# Nanobody design against a Rhodococcus nuclear transport factor 2 family protein

Target, a nuclear transport factor 2 family protein from Rhodococcus: MPETHAINAIQPVNIVQAFYEAINQRNVDALGALIDESFADYAAVEFPSSLPYGGRLEGAQTLRKVFTGMAAGKAAVGPRAVTVEDIVCNGGRAVALLRFDWYPPHSDQPVPSGACEIWRFEDMKVVEIRAYYWDTAALVAAMS

Starting nanobody, numbered sequentially along the chain: EVQLVESGGGLVQAGGSLRLSCVASGIDIGKYLMAWYRQPPGNERDWVATIYKDKLKYADSVKGRFTVSRDNAKNTLYLQMNSLEPEDTATYYCWDSKLYIWGQGTLVTVSS

Co-folded model of the target and the binder:
């Protein structure tokens, strides 16, 4: 029996856009649901190793806890006011071009910065996000 | 897996001292930013102190009275609280910047 309406395909760009929108809107529930639906169980994220949250995080449940914590405003350090300048997709990858204010721990003196975040997809699921920050040396220096 | 366990809370008279501990397992507290927060009864969780490498920061309300430290060999974070005031009454939590986990908290009650 044919369906009475077309099932909308989830595209990588839509997942990436929804992720950053949920972060910026502090929408914990939307972000959690997005991760539950669109991330592989083994999904990982990698942040620049020189930062206080640096290195690799593995597992959709771990990512869910960390990212919903960021959305809830629990981050003591890191990006705020993320602007998505562009998303470039090709094959199983999407690159998000970002600008943001980076806040040193418990500081009201942000460092203007940005990143390219490379999203990799397998079978329409996020399997990896790798973050390349603009000028991590400046961010580390601001933590003094 | 990864756990943070706070201890050392209790009842103390104003002007007294107390040392809190946060024992971590599954995470190397020497690598990441660690923090103490507190939640007064009926209120939101407030930041207290942060340690990252050799950098220490304190909320204005506790500066000069509280000291955060760590023992990497024991993988333990400490909060030394001196000159306690009734306004310091709260459940105290440790938190890590890598995994965003909290301990279950330890209650500190400061009587006047």

All structures and binding effects described here come from computation, not from experiment.

1. The first variant changes Y to L at position 52, in the binder's CDR2, where the tyrosine rests against target P52 and M143. It comes out behind the starting design in the prediction. No reliable binding pose emerges, but leucine probably covers these nonpolar residues less well than a flat ring does.

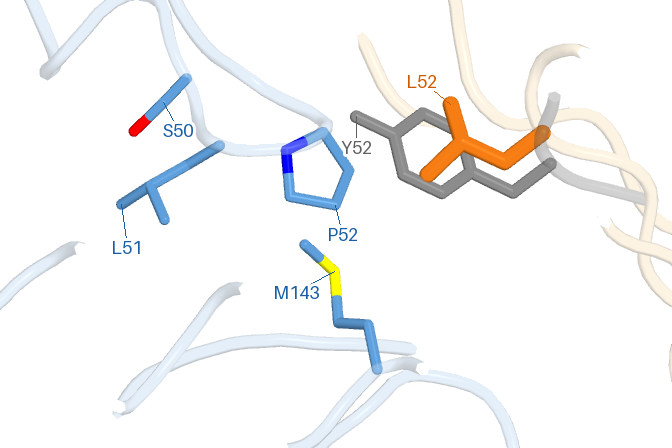
Y to L at position 52 near target P52 and M143, with the old side chain gray, the new one orange and target residues blue. These views use one predicted model apiece and draw its polar contacts as dashes; the description keeps to bonds found in a majority of the models.

2. In CDR3, the binder's leucine only grazes target L57, T62, K65 and V66. Changing L to R at position 99 is predicted to impair binding. The pose is uncertain, though a positive charge may sit poorly among nonpolar side chains and beside target K65.

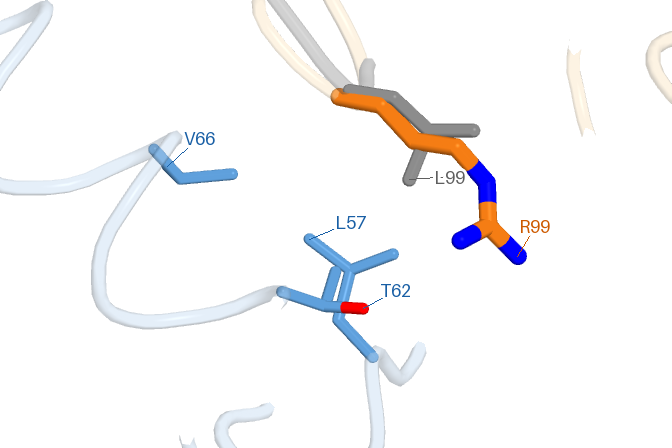
L to R at position 99, with target L57, T62 and V66.

3. The next mutation, T to K at position 50 in CDR2, replaces a threonine that touches and hydrogen-bonds to target H106. Predicted affinity is essentially unchanged, and the starting design stays. The lysine bonds to the backbone of target A76 and P105, and binder E44 gains a salt bridge to target K74. Binder W47 loses its hold on target H106, however, so gains and losses may cancel.

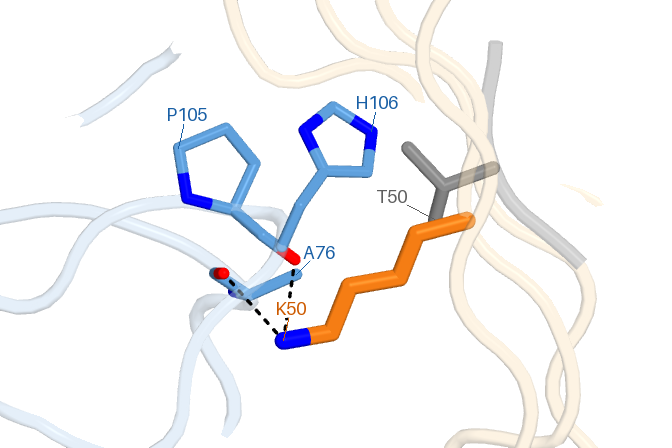
T to K at position 50, with target A76, P105 and H106.

4. This variant changes Y to Q at position 52, replacing the ring that lies on target P52 and M143. The modelled interaction gets much weaker. There is no dependable pose to inspect, but a flexible polar amide is likely a poor match for proline and methionine.

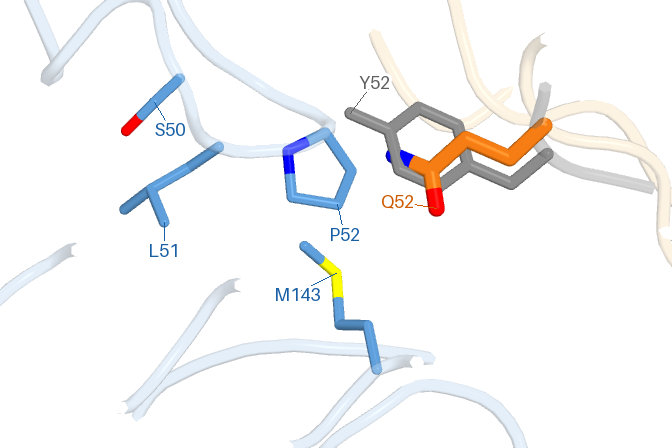
Y to Q at position 52, with target S50, L51, P52 and M143.

5. The binder's Y100, in CDR3, lies across target V66, G69 and M70 on a helix and A75 in the following loop. With Y to D at position 100, the variant underperforms in silico. Its placement is uncertain, but a short, charged side chain presumably cannot cover this hydrophobic patch.

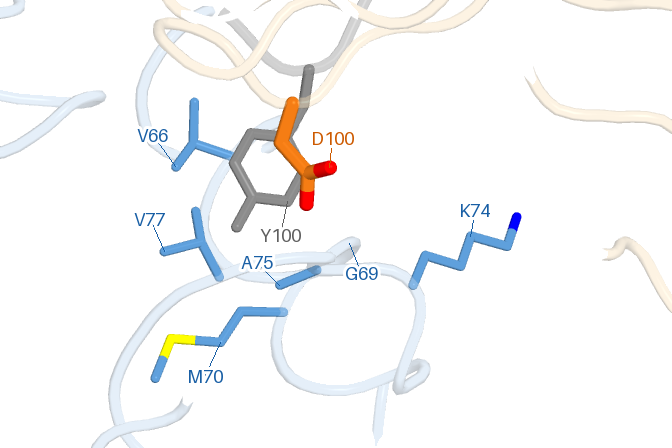
Y to D at position 100, with target V66, G69, M70 and A75.

6. Changing Y to W at position 52 alters the ring that meets target P52 and M143. Predicted affinity increases greatly, making this the best design so far. Tryptophan keeps both contacts and reaches target V140, while binder L33 gains a backbone-to-backbone hydrogen bond with target P52. Binder W47 and T50 lose their hydrogen bonds to target H106, but the broader nonpolar coverage appears to outweigh that.

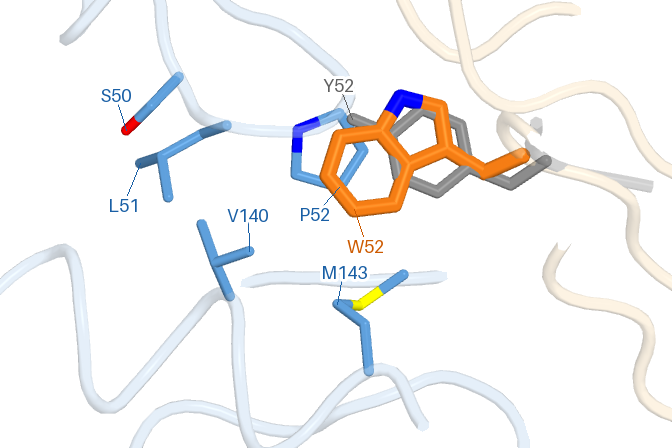
Y to W at position 52, with target P52, V140 and M143.

7. On the design carrying W52, Y to D at position 100 again removes the ring from target V66, G69, M70 and A75. The variant comes out far behind in the prediction. Aspartate hydrogen-bonds to the backbone of target A75 and A76 but loses the helix contacts, and binder L33 loses its backbone bond. The new polar bonds seem a poor exchange for hydrophobic burial.

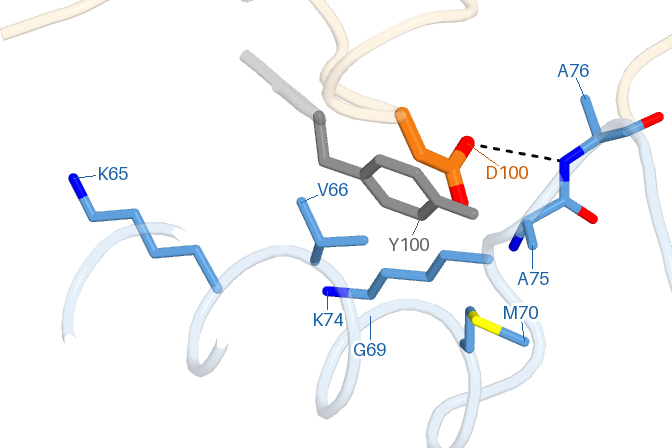
Y to D at position 100, with target V66, G69, M70, A75 and A76.

8. The binder's K55, in CDR2, touches M143 and S144 at the target's C terminus. With K to L at position 55, the modelled interaction gets weaker. Leucine keeps target M143 and trades S144 for P105. The contacts do not clearly explain the decline, though this spot may favor a polar residue.

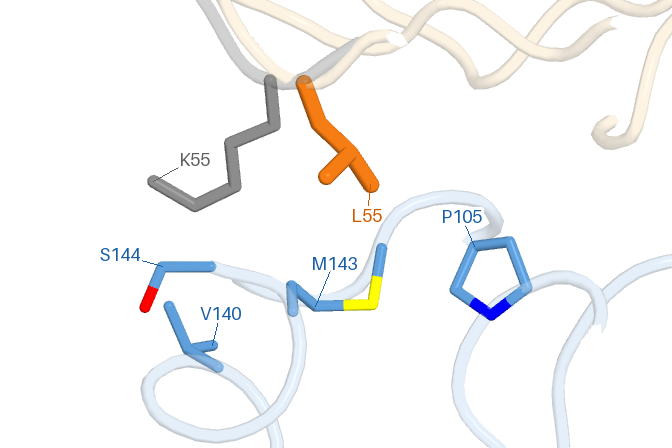
K to L at position 55, with target P105, M143 and S144.

9. In CDR1, L to F at position 33 replaces a leucine that touches target P52 and V77 and bonds to the former through its backbone. The mutation is predicted to impair binding severely. No trustworthy pose results; one possibility is that the rigid ring is too bulky for the space.

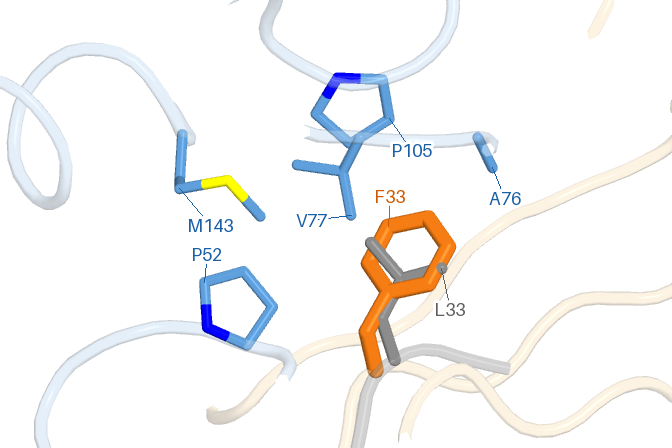
L to F at position 33, with target P52, V77 and P105.

10. The binder's neighboring Y32 only brushes target P52 and G54. Changing Y to A at position 32 decreases predicted affinity sharply. Alanine still skims target P52, but binder L33 loses its backbone bond and binder W52 loses target V140. The tyrosine may therefore help position the binding loops.

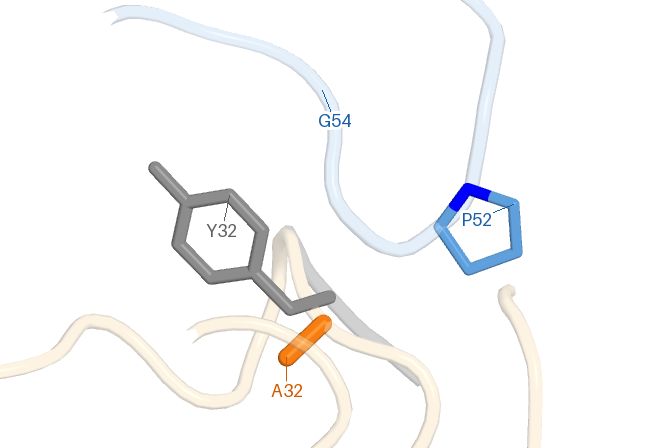
Y to A at position 32, with target P52 and G54.

11. Another variant changes Y to L at position 32, the same light contact with target P52 and G54. It underperforms the best design so far in silico. Leucine retains both glancing contacts, while binder T50 loses target P105 and binder W95 loses target A75. Since alanine costs more, leucine's bulk may partly replace the ring's support.

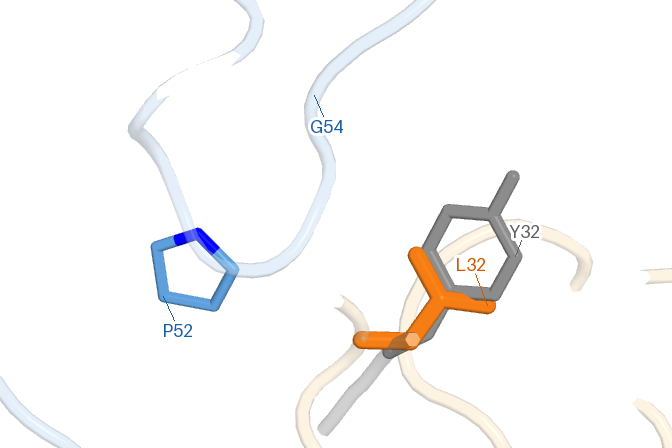
Y to L at position 32, with target P52 and G54.

12. The mutation L to Y at position 99 replaces the leucine that sits loosely by target L57, T62, K65 and V66. It is predicted to improve binding and is carried forward alongside W52. Tyrosine settles against target L57 and T62, probably filling space that leucine leaves open without bringing arginine's charge.

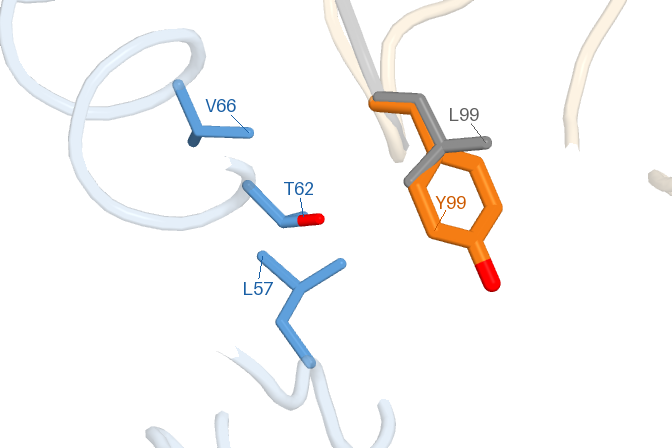
L to Y at position 99, with target L57, T62 and V66.

13. Changing K to S at position 55 shortens the side chain touching target M143 and S144. The variant comes out about level in the prediction, so lysine stays. Serine hydrogen-bonds to the backbone of target M143, while binder K57 loses its bond to the backbone of target P105. Together with the leucine result, this suggests that polarity matters more here than length.

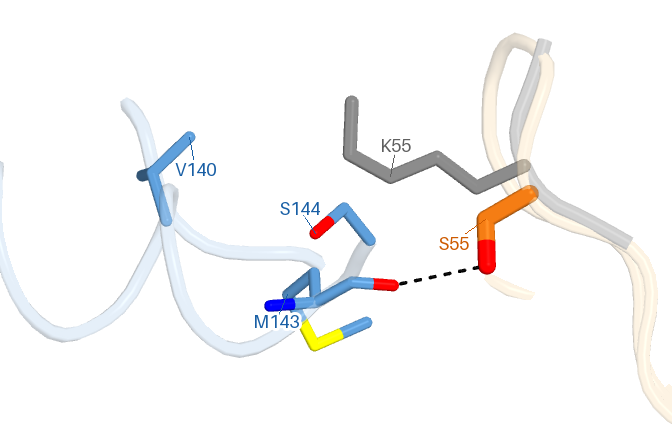
K to S at position 55, with target V140, M143 and S144.

14. With Y to F at position 100, the ring on target V66, G69, M70 and A75 loses only its hydroxyl. Predicted affinity decreases. Phenylalanine keeps the same partners, although binder Y37 loses a hydrogen bond to the backbone of target K74. The hydroxyl seems to contribute, but the contacts do not establish how.

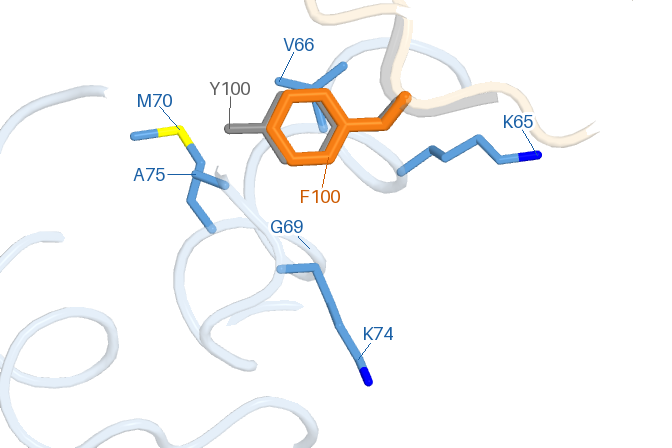
Y to F at position 100, with target V66, G69, M70, K74 and A75.

15. The binder's S97, in CDR3, hydrogen-bonds to the backbone of target P52. With S to A at position 97, the variant outperforms in silico and becomes the best design so far. Alanine lightly touches target P52, Y53 and V77, and both the serine's bond and the one from binder Y37 to target K74 disappear. A methyl group may suit these largely nonpolar surroundings better than a hydroxyl that must shed water.

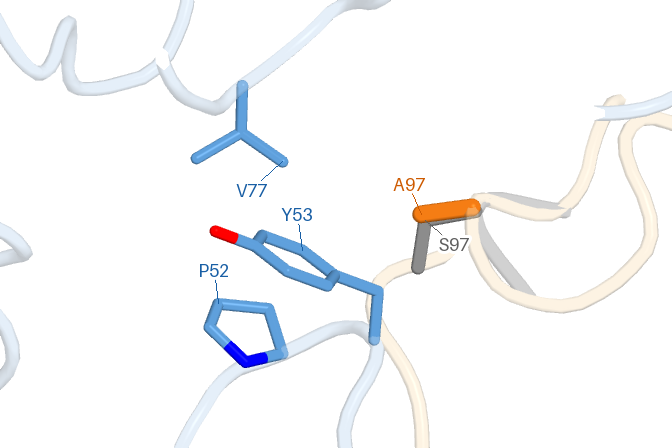
S to A at position 97, with target P52, Y53 and V77.

16. In CDR3, I to S at position 101 replaces an isoleucine resting against target K65. The modelled interaction holds about steady, and isoleucine is retained. Serine hydrogen-bonds to the same lysine, whose hydrocarbon stem and charged tip can apparently accommodate either kind of partner.

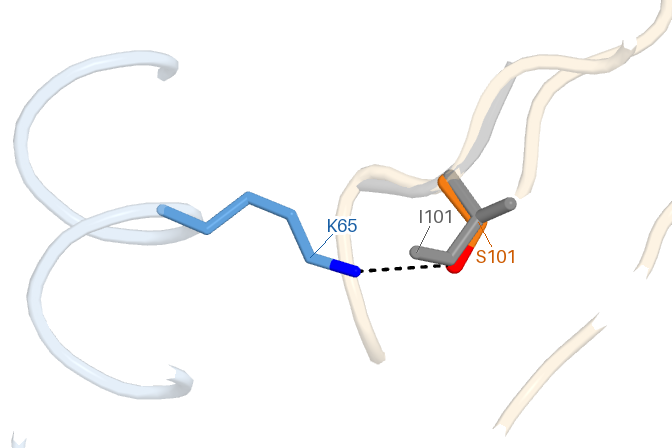
I to S at position 101, with target K65.

The best design overall combines Y to W at position 52, S to A at position 97 and L to Y at position 99. It comes out far ahead of the start in the prediction, and its interface is modelled with confidence.

Final nanobody: EVQLVESGGGLVQAGGSLRLSCVASGIDIGKYLMAWYRQPPGNERDWVATIWKDKLKYADSVKGRFTVSRDNAKNTLYLQMNSLEPEDTATYYCWDAKYYIWGQGTLVTVSS

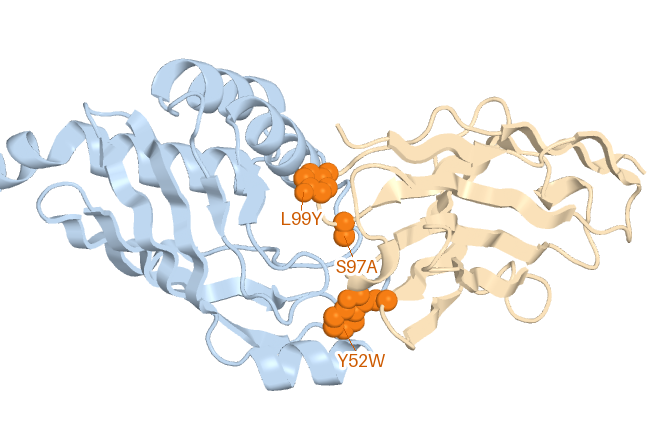
The final complex, with the target pale blue, the binder pale orange and side chains that differ from the start as orange spheres.

For this target, the predictions favor aromatic side chains on three largely nonpolar patches: binder W52 on target P52, V140 and M143; binder Y99 on target L57 and T62; and binder Y100 on target V66, G69, M70 and A75. Around target P52, they favor leucine at binder position 33, a small nonpolar residue at 97 and a supporting tyrosine at 32. Binder K57 and K98 add hydrogen bonds to the target's backbone, though neither was varied.

There is more freedom at binder positions 50 (threonine or lysine), 55 (lysine or serine) and 101 (isoleucine or serine). The predictions argue against smaller residues at binder positions 32 and 52, phenylalanine at 33 or 100, leucine at 55, arginine at 99 and aspartate at 100. They also caution against trading nonpolar coverage for new hydrogen bonds on the main patches.